The surface this antibody Fv covers on its target, a DUF3263 domain-containing protein from Gordonia, has two parts. One is a helix and loop near the N-terminus, rich in arginine and aromatic residues. The other is a later helical stretch that mixes alanines with charged side chains.

Target: MVAFAQRWYRYGGGDPSDIMIEFGLSERDYFLRLRDALGDHQGLDPQTAADIAAVVARRLDELGPRTDGESLSRAASA

Starting Fv: VH: EVKLEESGGGLVQPGGSMKLSCAASGFTFSSYWMDWVRQSPEKGLEWVAEIKTKPNNYATNYAESVKGRFTISRDDSRSVVYLQMNNLKPEDTGIYYCTGYLFKYWGQGTTLTVSS VL: DIVLTQSPASLAVSLGQRATISCRASESVSFLGIDLLNWFQQKAGQPPKFLIYAASKLHSGVPARFSGSGSGTDFSLIIHPVEEDDTAVYFCQQILKPPSTFGGGTKLEIK

Computed backbone of the complex, before any changes:
Amino acid sequence: MVAFAQRWYRYGGGDPSDIMIEFGLSERDYFLRLRDALGDHQGLDPQTAADIAAVVARRLDELGPRTDGESLSRAASA
Amino acid sequence: EVKLEESGGGLVQPGGSMKLSCAASGFTFSSYWMDWVRQSPEKGLEWVAEIKTKPNNYATNYAESVKGRFTISRDDSRSVVYLQMNNLKPEDTGIYYCTGYLFKYWGQGTTLTVSS
Amino acid sequence: DIVLTQSPASLAVSLGQRATISCRASESVSFLGIDLLNWFQQKAGQPPKFLIYAASKLHSGVPARFSGSGSGTDFSLIIHPVEEDDTAVYFCQQILKPPSTFGGGTKLEIK
Repeated sequence: MVAFAQRWYRYGGGDPSDIMIEFGLSERDYFLRLRDALGDHQGLDPQTAADIAAVVARRLDELGPRTDGESLSRAASA
Repeated sequence: EVKLEESGGGLVQPGGSMKLSCAASGFTFSSYWMDWVRQSPEKGLEWVAEIKTKPNNYATNYAESVKGRFTISRDDSRSVVYLQMNNLKPEDTGIYYCTGYLFKYWGQGTTLTVSS
Repeated sequence: DIVLTQSPASLAVSLGQRATISCRASESVSFLGIDLLNWFQQKAGQPPKFLIYAASKLHSGVPARFSGSGSGTDFSLIIHPVEEDDTAVYFCQQILKPPSTFGGGTKLEIK
């Protein structure tokens, strides 16, 4: 995860298709896991870590919150 | 649609000052690093400065040729990036582009001429 | 600073043929298996237009007749088939190391 992020953060953190090919994850799941992995900061200089964290924050913000739980629950019920 | 519009260029004498502005729209401006790039016949395209975002404490970087003379800043509430240029030299003459969204989008440019 | 050297400085190509523009970096622009190299098109009186990133990936909306190749230090922009609308100056850019630097440009003319 971190190596892929170091590779792509200057281009916006990776295309969703590349993320799916590399990790088998949705865009949202990848960036959520990357956010947690950055918490360790192992092997990254502080500036690069901050830059990747900024990209993660932007990508998650652009995706927005999940549809509220009621919307998902009602779709499943109907 | 993304739109970047530079303003503030013109004619200035050596040693003078000028402030450029770039108004942005069509994207979440506060989430994107912003850059200035200039272009002249003599030097081609030359990166000038960058400003990062709030998670980076708005960190800035400058080309060596402008360090100490130019200051990049941003106002996220107005979606504007600025370039304050002091102690201008003839070498600073060129078209100044505001660029963002990771160099994907560029303004039309504003022309600075530094000449007696 | 990483110096990008483009060749040729100018190039005239017949409609429908292949144009190849070279960009050579003074040191590798490869990092963790990707090349941090962009290509731009600039038409007279216009700002640069983003074409290709990561040496070979096309930006959204760029025609498939544009392609990029190369790795490390030697890169090419390929236009095939060339159309009249391709008359422009083309620039490469590296984003691996500050300061980000650009090639000197290659002028493409269609006969």

Every structure and binding outcome here comes from a prediction model, with nothing measured. Numbering runs sequentially along each chain. Antibody residues are labelled VH or VL, and all others belong to the target. Each mutant is built on and compared with the reference, the best design so far.

## Mutant 1: VH 56 and VL 35

Proline goes in place of VH Asn56, which hydrogen-bonds to Asp51, and leucine in place of VL Asp35, which only grazes Tyr11. The mutant ranks lower than the starting Fv and is dropped.

The proline rests on Ala50 without the hydrogen bond, and neighbouring VH Pro55 loses its contact with Ala54. Since the leucine stays peripheral, the disturbed CDR-H2 loop is the likelier cause.

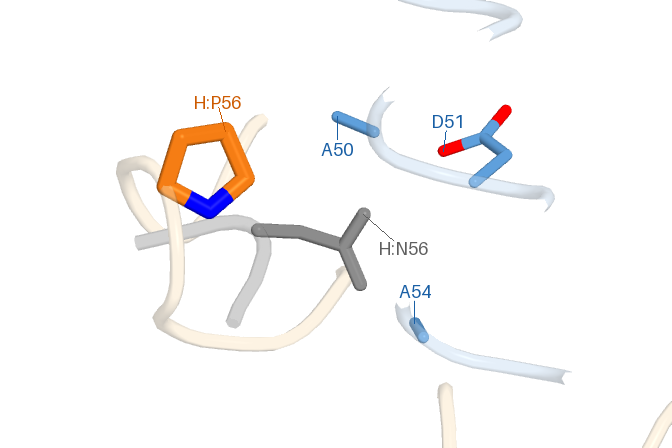
Proline in place of VH Asn56 near Ala50, Asp51 and Ala54, with the old side chain gray, the new one orange and target residues blue. Throughout, dashed lines are the polar contacts of just the one model drawn; the description keeps to bonds found in a majority of the models.

## Mutant 2: VH 52 and VL 96

This mutant has histidine in place of VH Lys52, the salt-bridge partner of Asp51, and aspartate in place of VL Leu96, which brushes Arg10. It underperforms in silico, so the reference stays.

Histidine hydrogen-bonds to Asp51, and the aspartate gains a backbone hydrogen bond with Arg10. Because histidine is mostly neutral, these bonds probably fail to repay the lost charge pair.

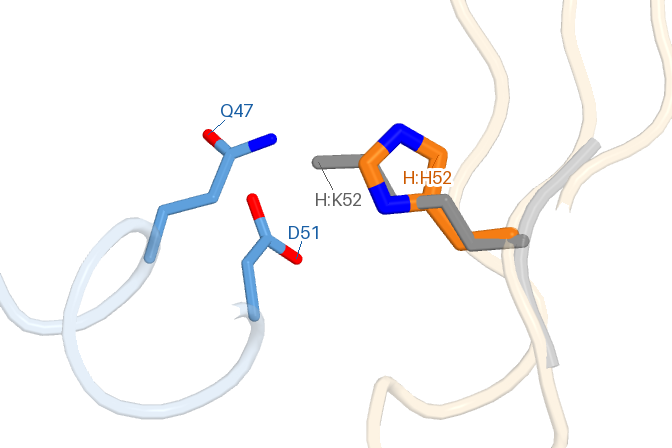
Histidine in place of VH Lys52, with Gln47 and Asp51.

## Mutant 3: VH 55 and VL 36

VH Pro55 lies against Ala54, and VL Leu36 against Arg10 and Tyr11. Arginine in place of the proline, with tryptophan in place of the leucine, is expected to hurt badly, and neither is kept.

No reliable complex emerges, so the new contacts are unknown. Both replacements are much larger, and either could crowd the interface.

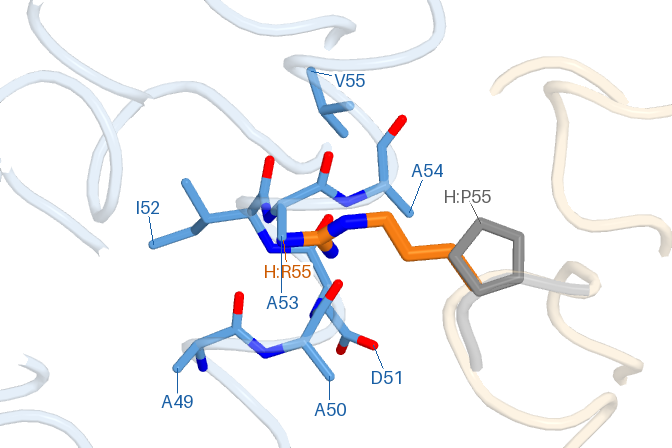
Arginine in place of VH Pro55, overlaid on the reference pose beside Ala49 through Val55.

## Mutant 4: VH 31 and VL 96

Aspartate goes in place of VH Ser31, which touches Arg58, and tyrosine in place of VL Leu96, at the fringe of Arg10. The pair ranks far lower and is discarded.

Its placement on the target is uncertain. An acid beside Arg58 looks attractive, but nearby Asp61 and Glu62 may repel it. The tyrosine's bulk could also contribute.

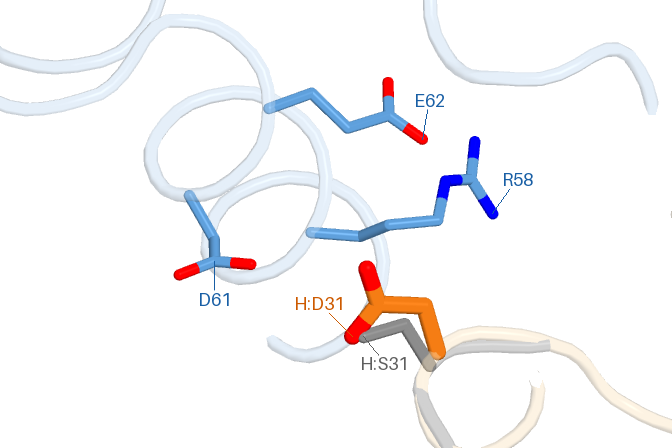
Aspartate in place of VH Ser31, overlaid on the reference pose near Arg58, Asp61 and Glu62.

## Mutant 5: VL 32 and VL 57

VL Leu32 contacts Gln6 and Arg7, with a backbone hydrogen bond to the latter, while VL Lys57 lies on Trp8 and pairs with Asp18. With valine in place of the leucine and glutamine in place of the lysine, the Fv underperforms in silico, and the reference holds.

There is no dependable pose to inspect. Valine's shorter reach and the missing positive charge are both plausible costs.

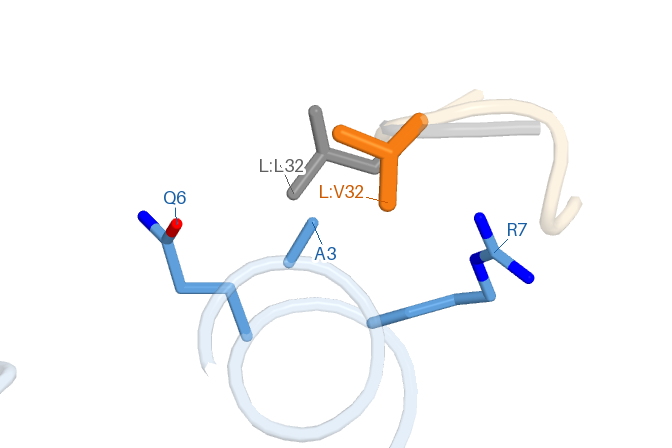
Valine in place of VL Leu32, superimposed on the reference pose with Ala3, Gln6 and Arg7.

## Mutant 6: VH 31 and VH 56

Here histidine stands in place of VH Ser31, next to Arg58, and tyrosine in place of VH Asn56, a hydrogen-bond partner of Asp51. The mutant ranks far lower and is set aside.

The prediction does not settle on a binding mode. Rings may simply be too large where small polar residues meet this helix.

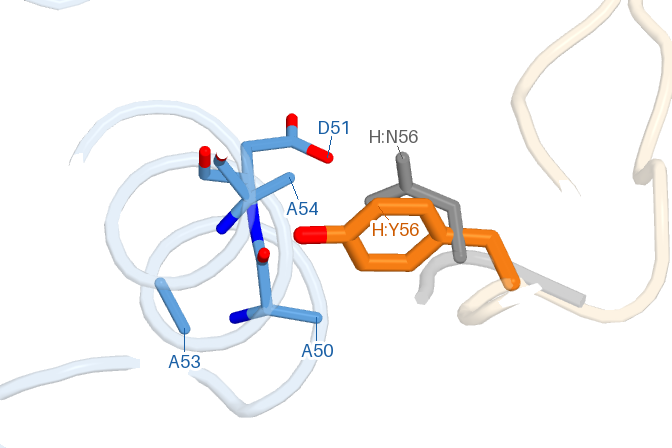
Tyrosine in place of VH Asn56, overlaid on the reference pose near Ala50, Asp51 and Ala54.

## Mutant 7: VH 103 and VL 37

Tyrosine goes in place of VH Phe103, which has no consistent target contact, and glutamine in place of VL Leu37, which makes a backbone hydrogen bond with Tyr11. This mutant outperforms the starting Fv in silico and becomes the reference, carrying both changes forward.

Glutamine keeps the backbone bond, and tyrosine still makes no lasting contact, so the contacts do not explain the gain. Better support for the binding loops is one possibility.

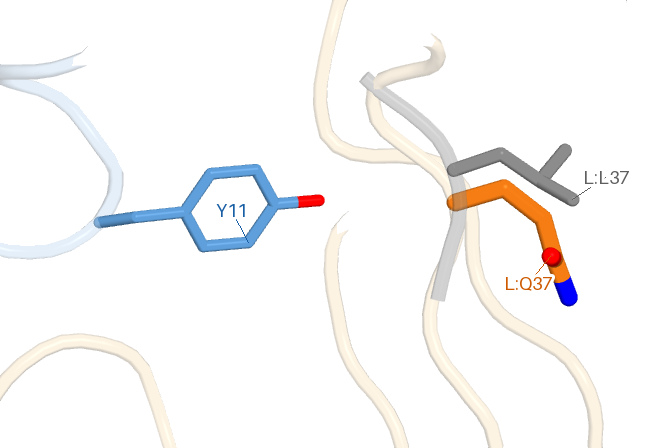
Glutamine in place of VL Leu37, with Tyr11.

## Mutant 8: VH 101 and VL 53

In the new reference, VH Tyr101 touches Gly12 and Arg58, and the framework residue VL Tyr53 meets Tyr11 and hydrogen-bonds to Asp15. Leucine in place of VH Tyr101, with phenylalanine in place of VL Tyr53, is expected to hurt severely. Both are dropped.

No trustworthy pose results. Phenylalanine lacks the hydroxyl for Asp15 and leucine lacks a broad ring, and either loss might matter.

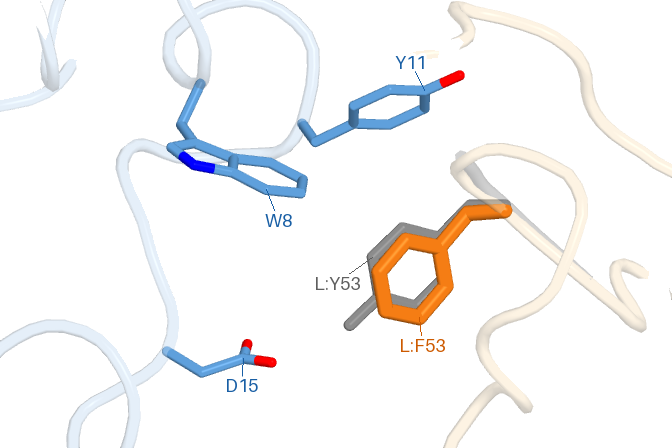
Phenylalanine in place of VL Tyr53, superimposed on the reference pose with Trp8, Tyr11 and Asp15.

## Mutant 9: VH 31 and VH 32

Aspartate in place of VH Ser31 now comes with leucine in place of VH Tyr32. Both old residues contact Arg58, and the tyrosine also hydrogen-bonds to Glu62. The mutant ranks far lower, leaving the reference unchanged.

Both new residues still reach Arg58, but the Glu62 bond is gone and the aspartate sits close to Asp61. VL Leu32 also loses its packing against Arg7. Repulsion between the acids and the missing bond probably share the blame.

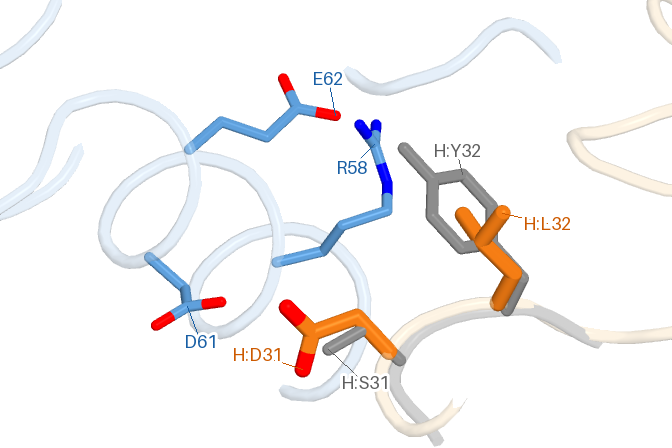
Aspartate in place of VH Ser31 and leucine in place of VH Tyr32, with Arg58, Asp61 and Glu62.

## Mutant 10: VH 101 and VL 53

Phenylalanine goes in place of VH Tyr101, beside Gly12 and Arg58, and glutamine in place of VL Tyr53, the partner of Tyr11 and Asp15. In silico the pair underperforms by a wide margin and is not kept.

The pose is unresolved. Together with mutant 8, this suggests that at least one of these positions needs the whole tyrosine, ring and hydroxyl alike.

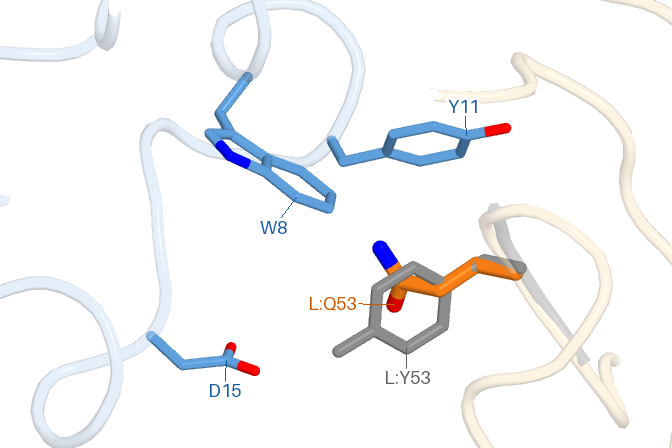
Glutamine in place of VL Tyr53, overlaid on the reference pose with Trp8, Tyr11 and Asp15.

## Mutant 11: VH 55 and VH 102

The changes are lysine in place of VH Pro55, which rests on Ala54, and alanine in place of VH Leu102, which covers Arg10 and Tyr11. Together they are expected to hurt, and the reference stands.

Lysine retains the Ala54 contact, but alanine scarcely reaches either partner. VH Trp33 loses Ala54, while VL Tyr53 gains Trp8 and VL Ile95 gains a backbone hydrogen bond with Arg10. The thinner packing in CDR-H3 may outweigh those gains.

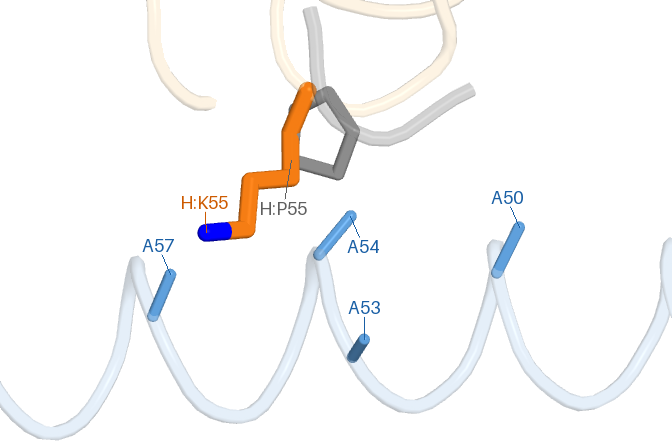
Lysine in place of VH Pro55, with Ala50, Ala53, Ala54 and Ala57.

## Mutant 12: VL 57 and VL 95

Glutamate goes in place of VL Lys57, the partner of Trp8 and Asp18, and aspartate in place of VL Ile95, which sits against Arg10 and Tyr11. The result ranks far lower and is discarded.

With no credible pose, only chemistry offers a reason. Glutamate could repel Asp18, and aspartate would put a charge where a hydrophobic side chain meets Tyr11.

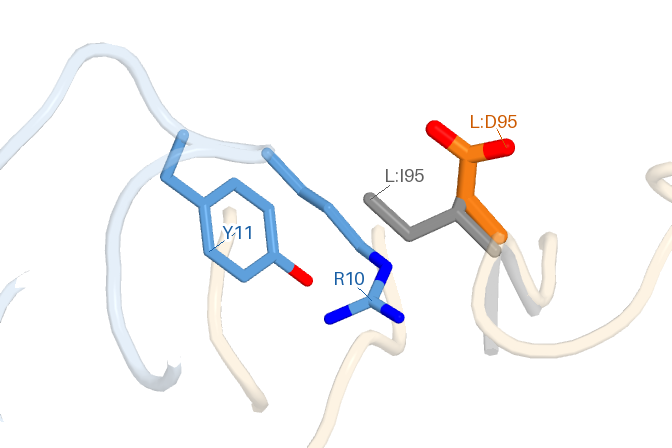
Aspartate in place of VL Ile95, superimposed on the reference pose with Arg10 and Tyr11.

## Mutant 13: VH 31 and VL 34

VH Ser31 touches Arg58, and VL Ile34 nestles among Arg7, Trp8 and Tyr11. With threonine in place of the serine and phenylalanine in place of the isoleucine, the mutant underperforms heavily in silico. Neither change survives.

The Fv cannot be placed with confidence. A rigid ring may not fit among three large target side chains, although threonine's extra methyl cannot be cleared of blame.

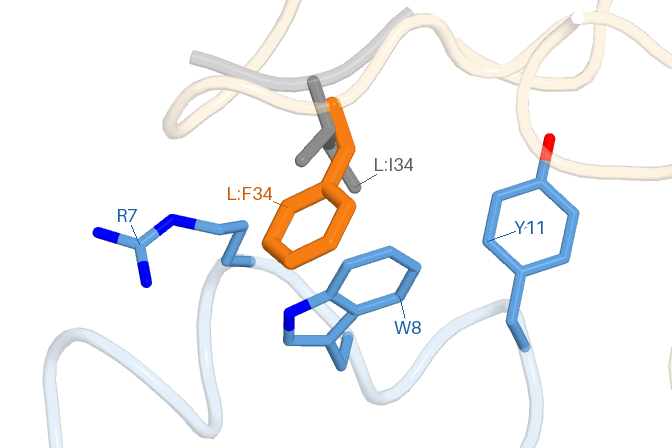
Phenylalanine in place of VL Ile34, overlaid on the reference pose with Arg7, Trp8 and Tyr11.

## Mutant 14: VH 53 and VL 54

Serine goes in place of VH Thr53, which skims the target's Ala54. Leucine goes in place of VL Ala54, which lies against Trp8 and Tyr11 and has a backbone hydrogen bond with Tyr11. The combination is expected to hurt greatly and is dropped.

No firm pose is available, but leucine is the stronger suspect, since it may push away rings that approach the antibody backbone closely.

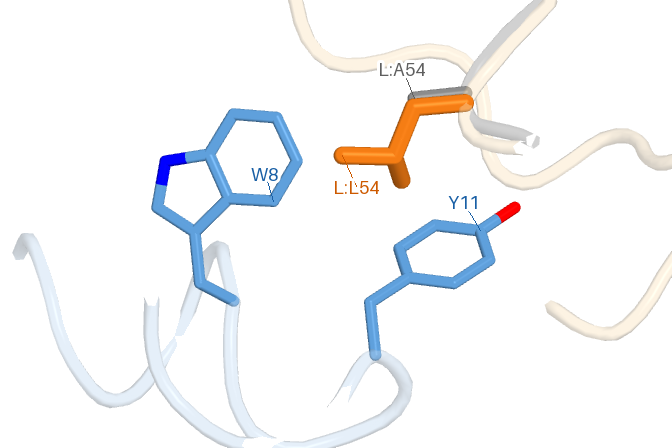
Leucine in place of VL Ala54, superimposed on the reference pose with Trp8 and Tyr11.

## Mutant 15: VH 56 and VL 32

This mutant carries serine in place of VH Asn56, which hydrogen-bonds to Asp51 and the Ala50 backbone, and isoleucine in place of VL Leu32, which contacts Gln6 and Arg7. It ranks about level with the reference, which is retained.

Serine keeps only the Asp51 bond, while isoleucine preserves leucine's contacts and adds Ala3. Elsewhere VL Tyr53 gains Trp8, VH Trp33 loses Ala54, and VH Tyr101 loses Arg58. The gains and losses appear to cancel.

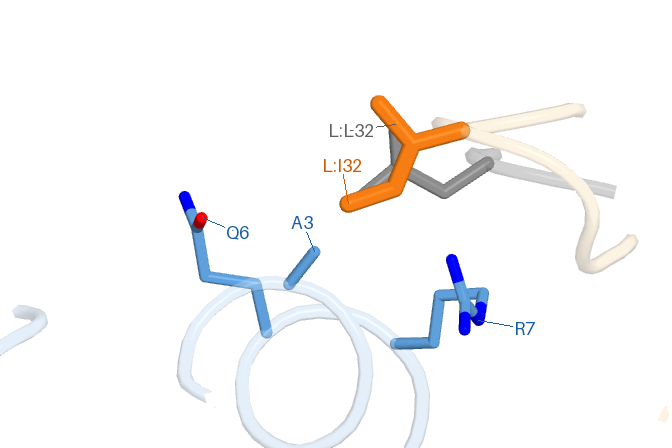
Isoleucine in place of VL Leu32, with Ala3, Gln6 and Arg7.

## Mutant 16: VH 102 and VL 31

Proline goes in place of VH Leu102, which covers Arg10 and Tyr11, and leucine in place of VL Phe31, now only in glancing contact with Gln6, Arg7 and Arg10. The pair is expected to help, and this mutant becomes the reference.

Proline stays against Tyr11, and the leucine remains marginal. VH Tyr101 trades Arg58 for Arg10, VH Trp33 gains Tyr9, and VL Lys57 loses its salt bridge with Asp18. Proline may stiffen CDR-H3 while keeping the Tyr11 packing that alanine gave up, but neither change is tested alone.

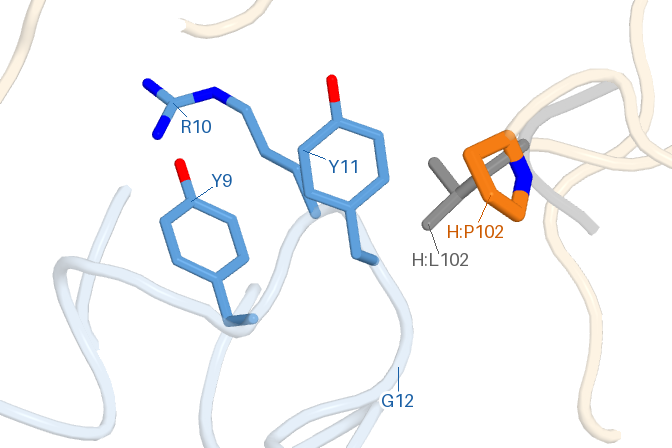
Proline in place of VH Leu102, with Tyr9, Arg10, Tyr11 and Gly12.

## Mutant 17: VH 101 and VL 32

Next come proline in place of VH Tyr101, which now lies on Arg10, and valine in place of VL Leu32, against Gln6 and Arg7. The mutant ranks far lower and is not adopted.

The new proline makes no stable contact, VH Pro102 loses Tyr11 and VH Trp33 loses Ala54, though VL Tyr53 gains Trp8. Valine holds Arg7 but exchanges Gln6 for Ala3. Consecutive prolines may distort CDR-H3, on top of the loss of the ring.

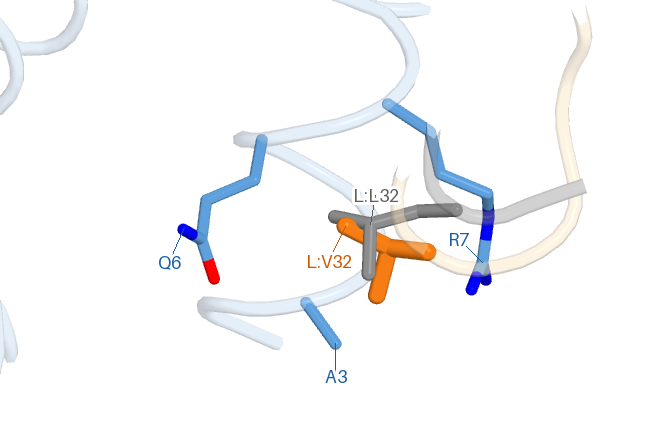
Valine in place of VL Leu32, with Ala3, Gln6 and Arg7.

## Mutant 18: VL 38 and VL 54

Methionine goes in place of VL Asn38 and tryptophan in place of VL Ala54. Both old residues touch and hydrogen-bond with Tyr11, the alanine through its backbone, and the alanine also meets Trp8. The mutant underperforms sharply in silico, and the reference stays.

The complex is too uncertain to read. As in mutant 14, crowding at VL 54 is plausible, and methionine would also forfeit asparagine's hydrogen bond.

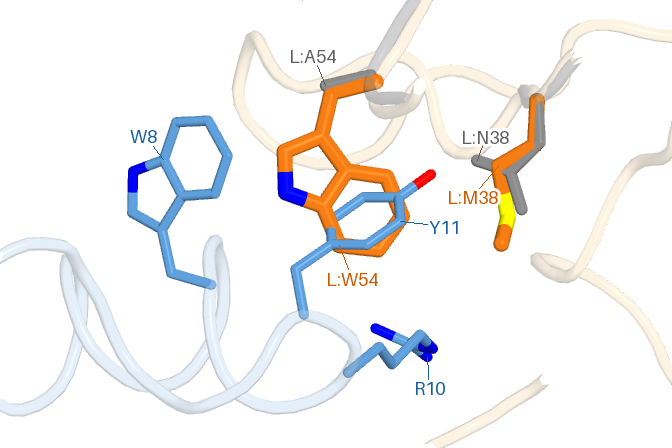
Tryptophan in place of VL Ala54 and methionine in place of VL Asn38, overlaid on the reference pose with Trp8, Arg10 and Tyr11.

## What the predictions favor

The best design is mutant 16, with tyrosine in place of VH Phe103, proline in place of VH Leu102, glutamine in place of VL Leu37 and leucine in place of VL Phe31. It ranks far higher than the starting Fv, and its interface is predicted with moderate confidence.

Final Fv: VH: EVKLEESGGGLVQPGGSMKLSCAASGFTFSSYWMDWVRQSPEKGLEWVAEIKTKPNNYATNYAESVKGRFTISRDDSRSVVYLQMNNLKPEDTGIYYCTGYPYKYWGQGTTLTVSS VL: DIVLTQSPASLAVSLGQRATISCRASESVSLLGIDLQNWFQQKAGQPPKFLIYAASKLHSGVPARFSGSGSGTDFSLIIHPVEEDDTAVYFCQQILKPPSTFGGGTKLEIK

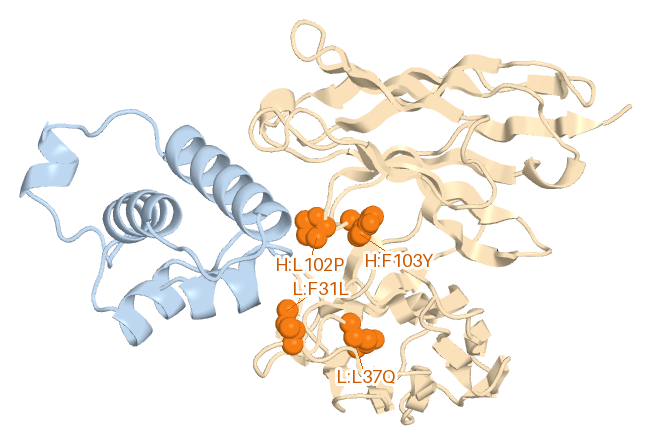
The final complex, with the target pale blue, the Fv pale orange and side chains that differ from the start as orange spheres.

Because changes always come in pairs, preferences at single positions are inferences. On the N-terminal patch, the predictions favor a close fit around Tyr11: small VL Ala54, hydrogen-bonding VL Asn38, aromatic VL Tyr53, and nonpolar VL Leu36, VL Ile95 and VH Pro102. Leucine or isoleucine at VL 32 and isoleucine at VL 34 cover Gln6 through Trp8, while VH Tyr101 lies against Arg10.

On the later helix, they favor matched polar partners: VH Lys52 and a small hydrogen-bonding residue at VH 56 for Asp51, and VH Tyr32 for Glu62. Serine at VH 31 suits the space by Arg58, and VH Trp33 spans both patches.

They disfavor added bulk at VL 34, 36 and 54, acids near Asp61 or Asp18 or against Tyr11, and removal of the interface tyrosines. The pairs that rank higher adjust CDR-H3 and CDR-L1 while leaving Tyr11 enclosed.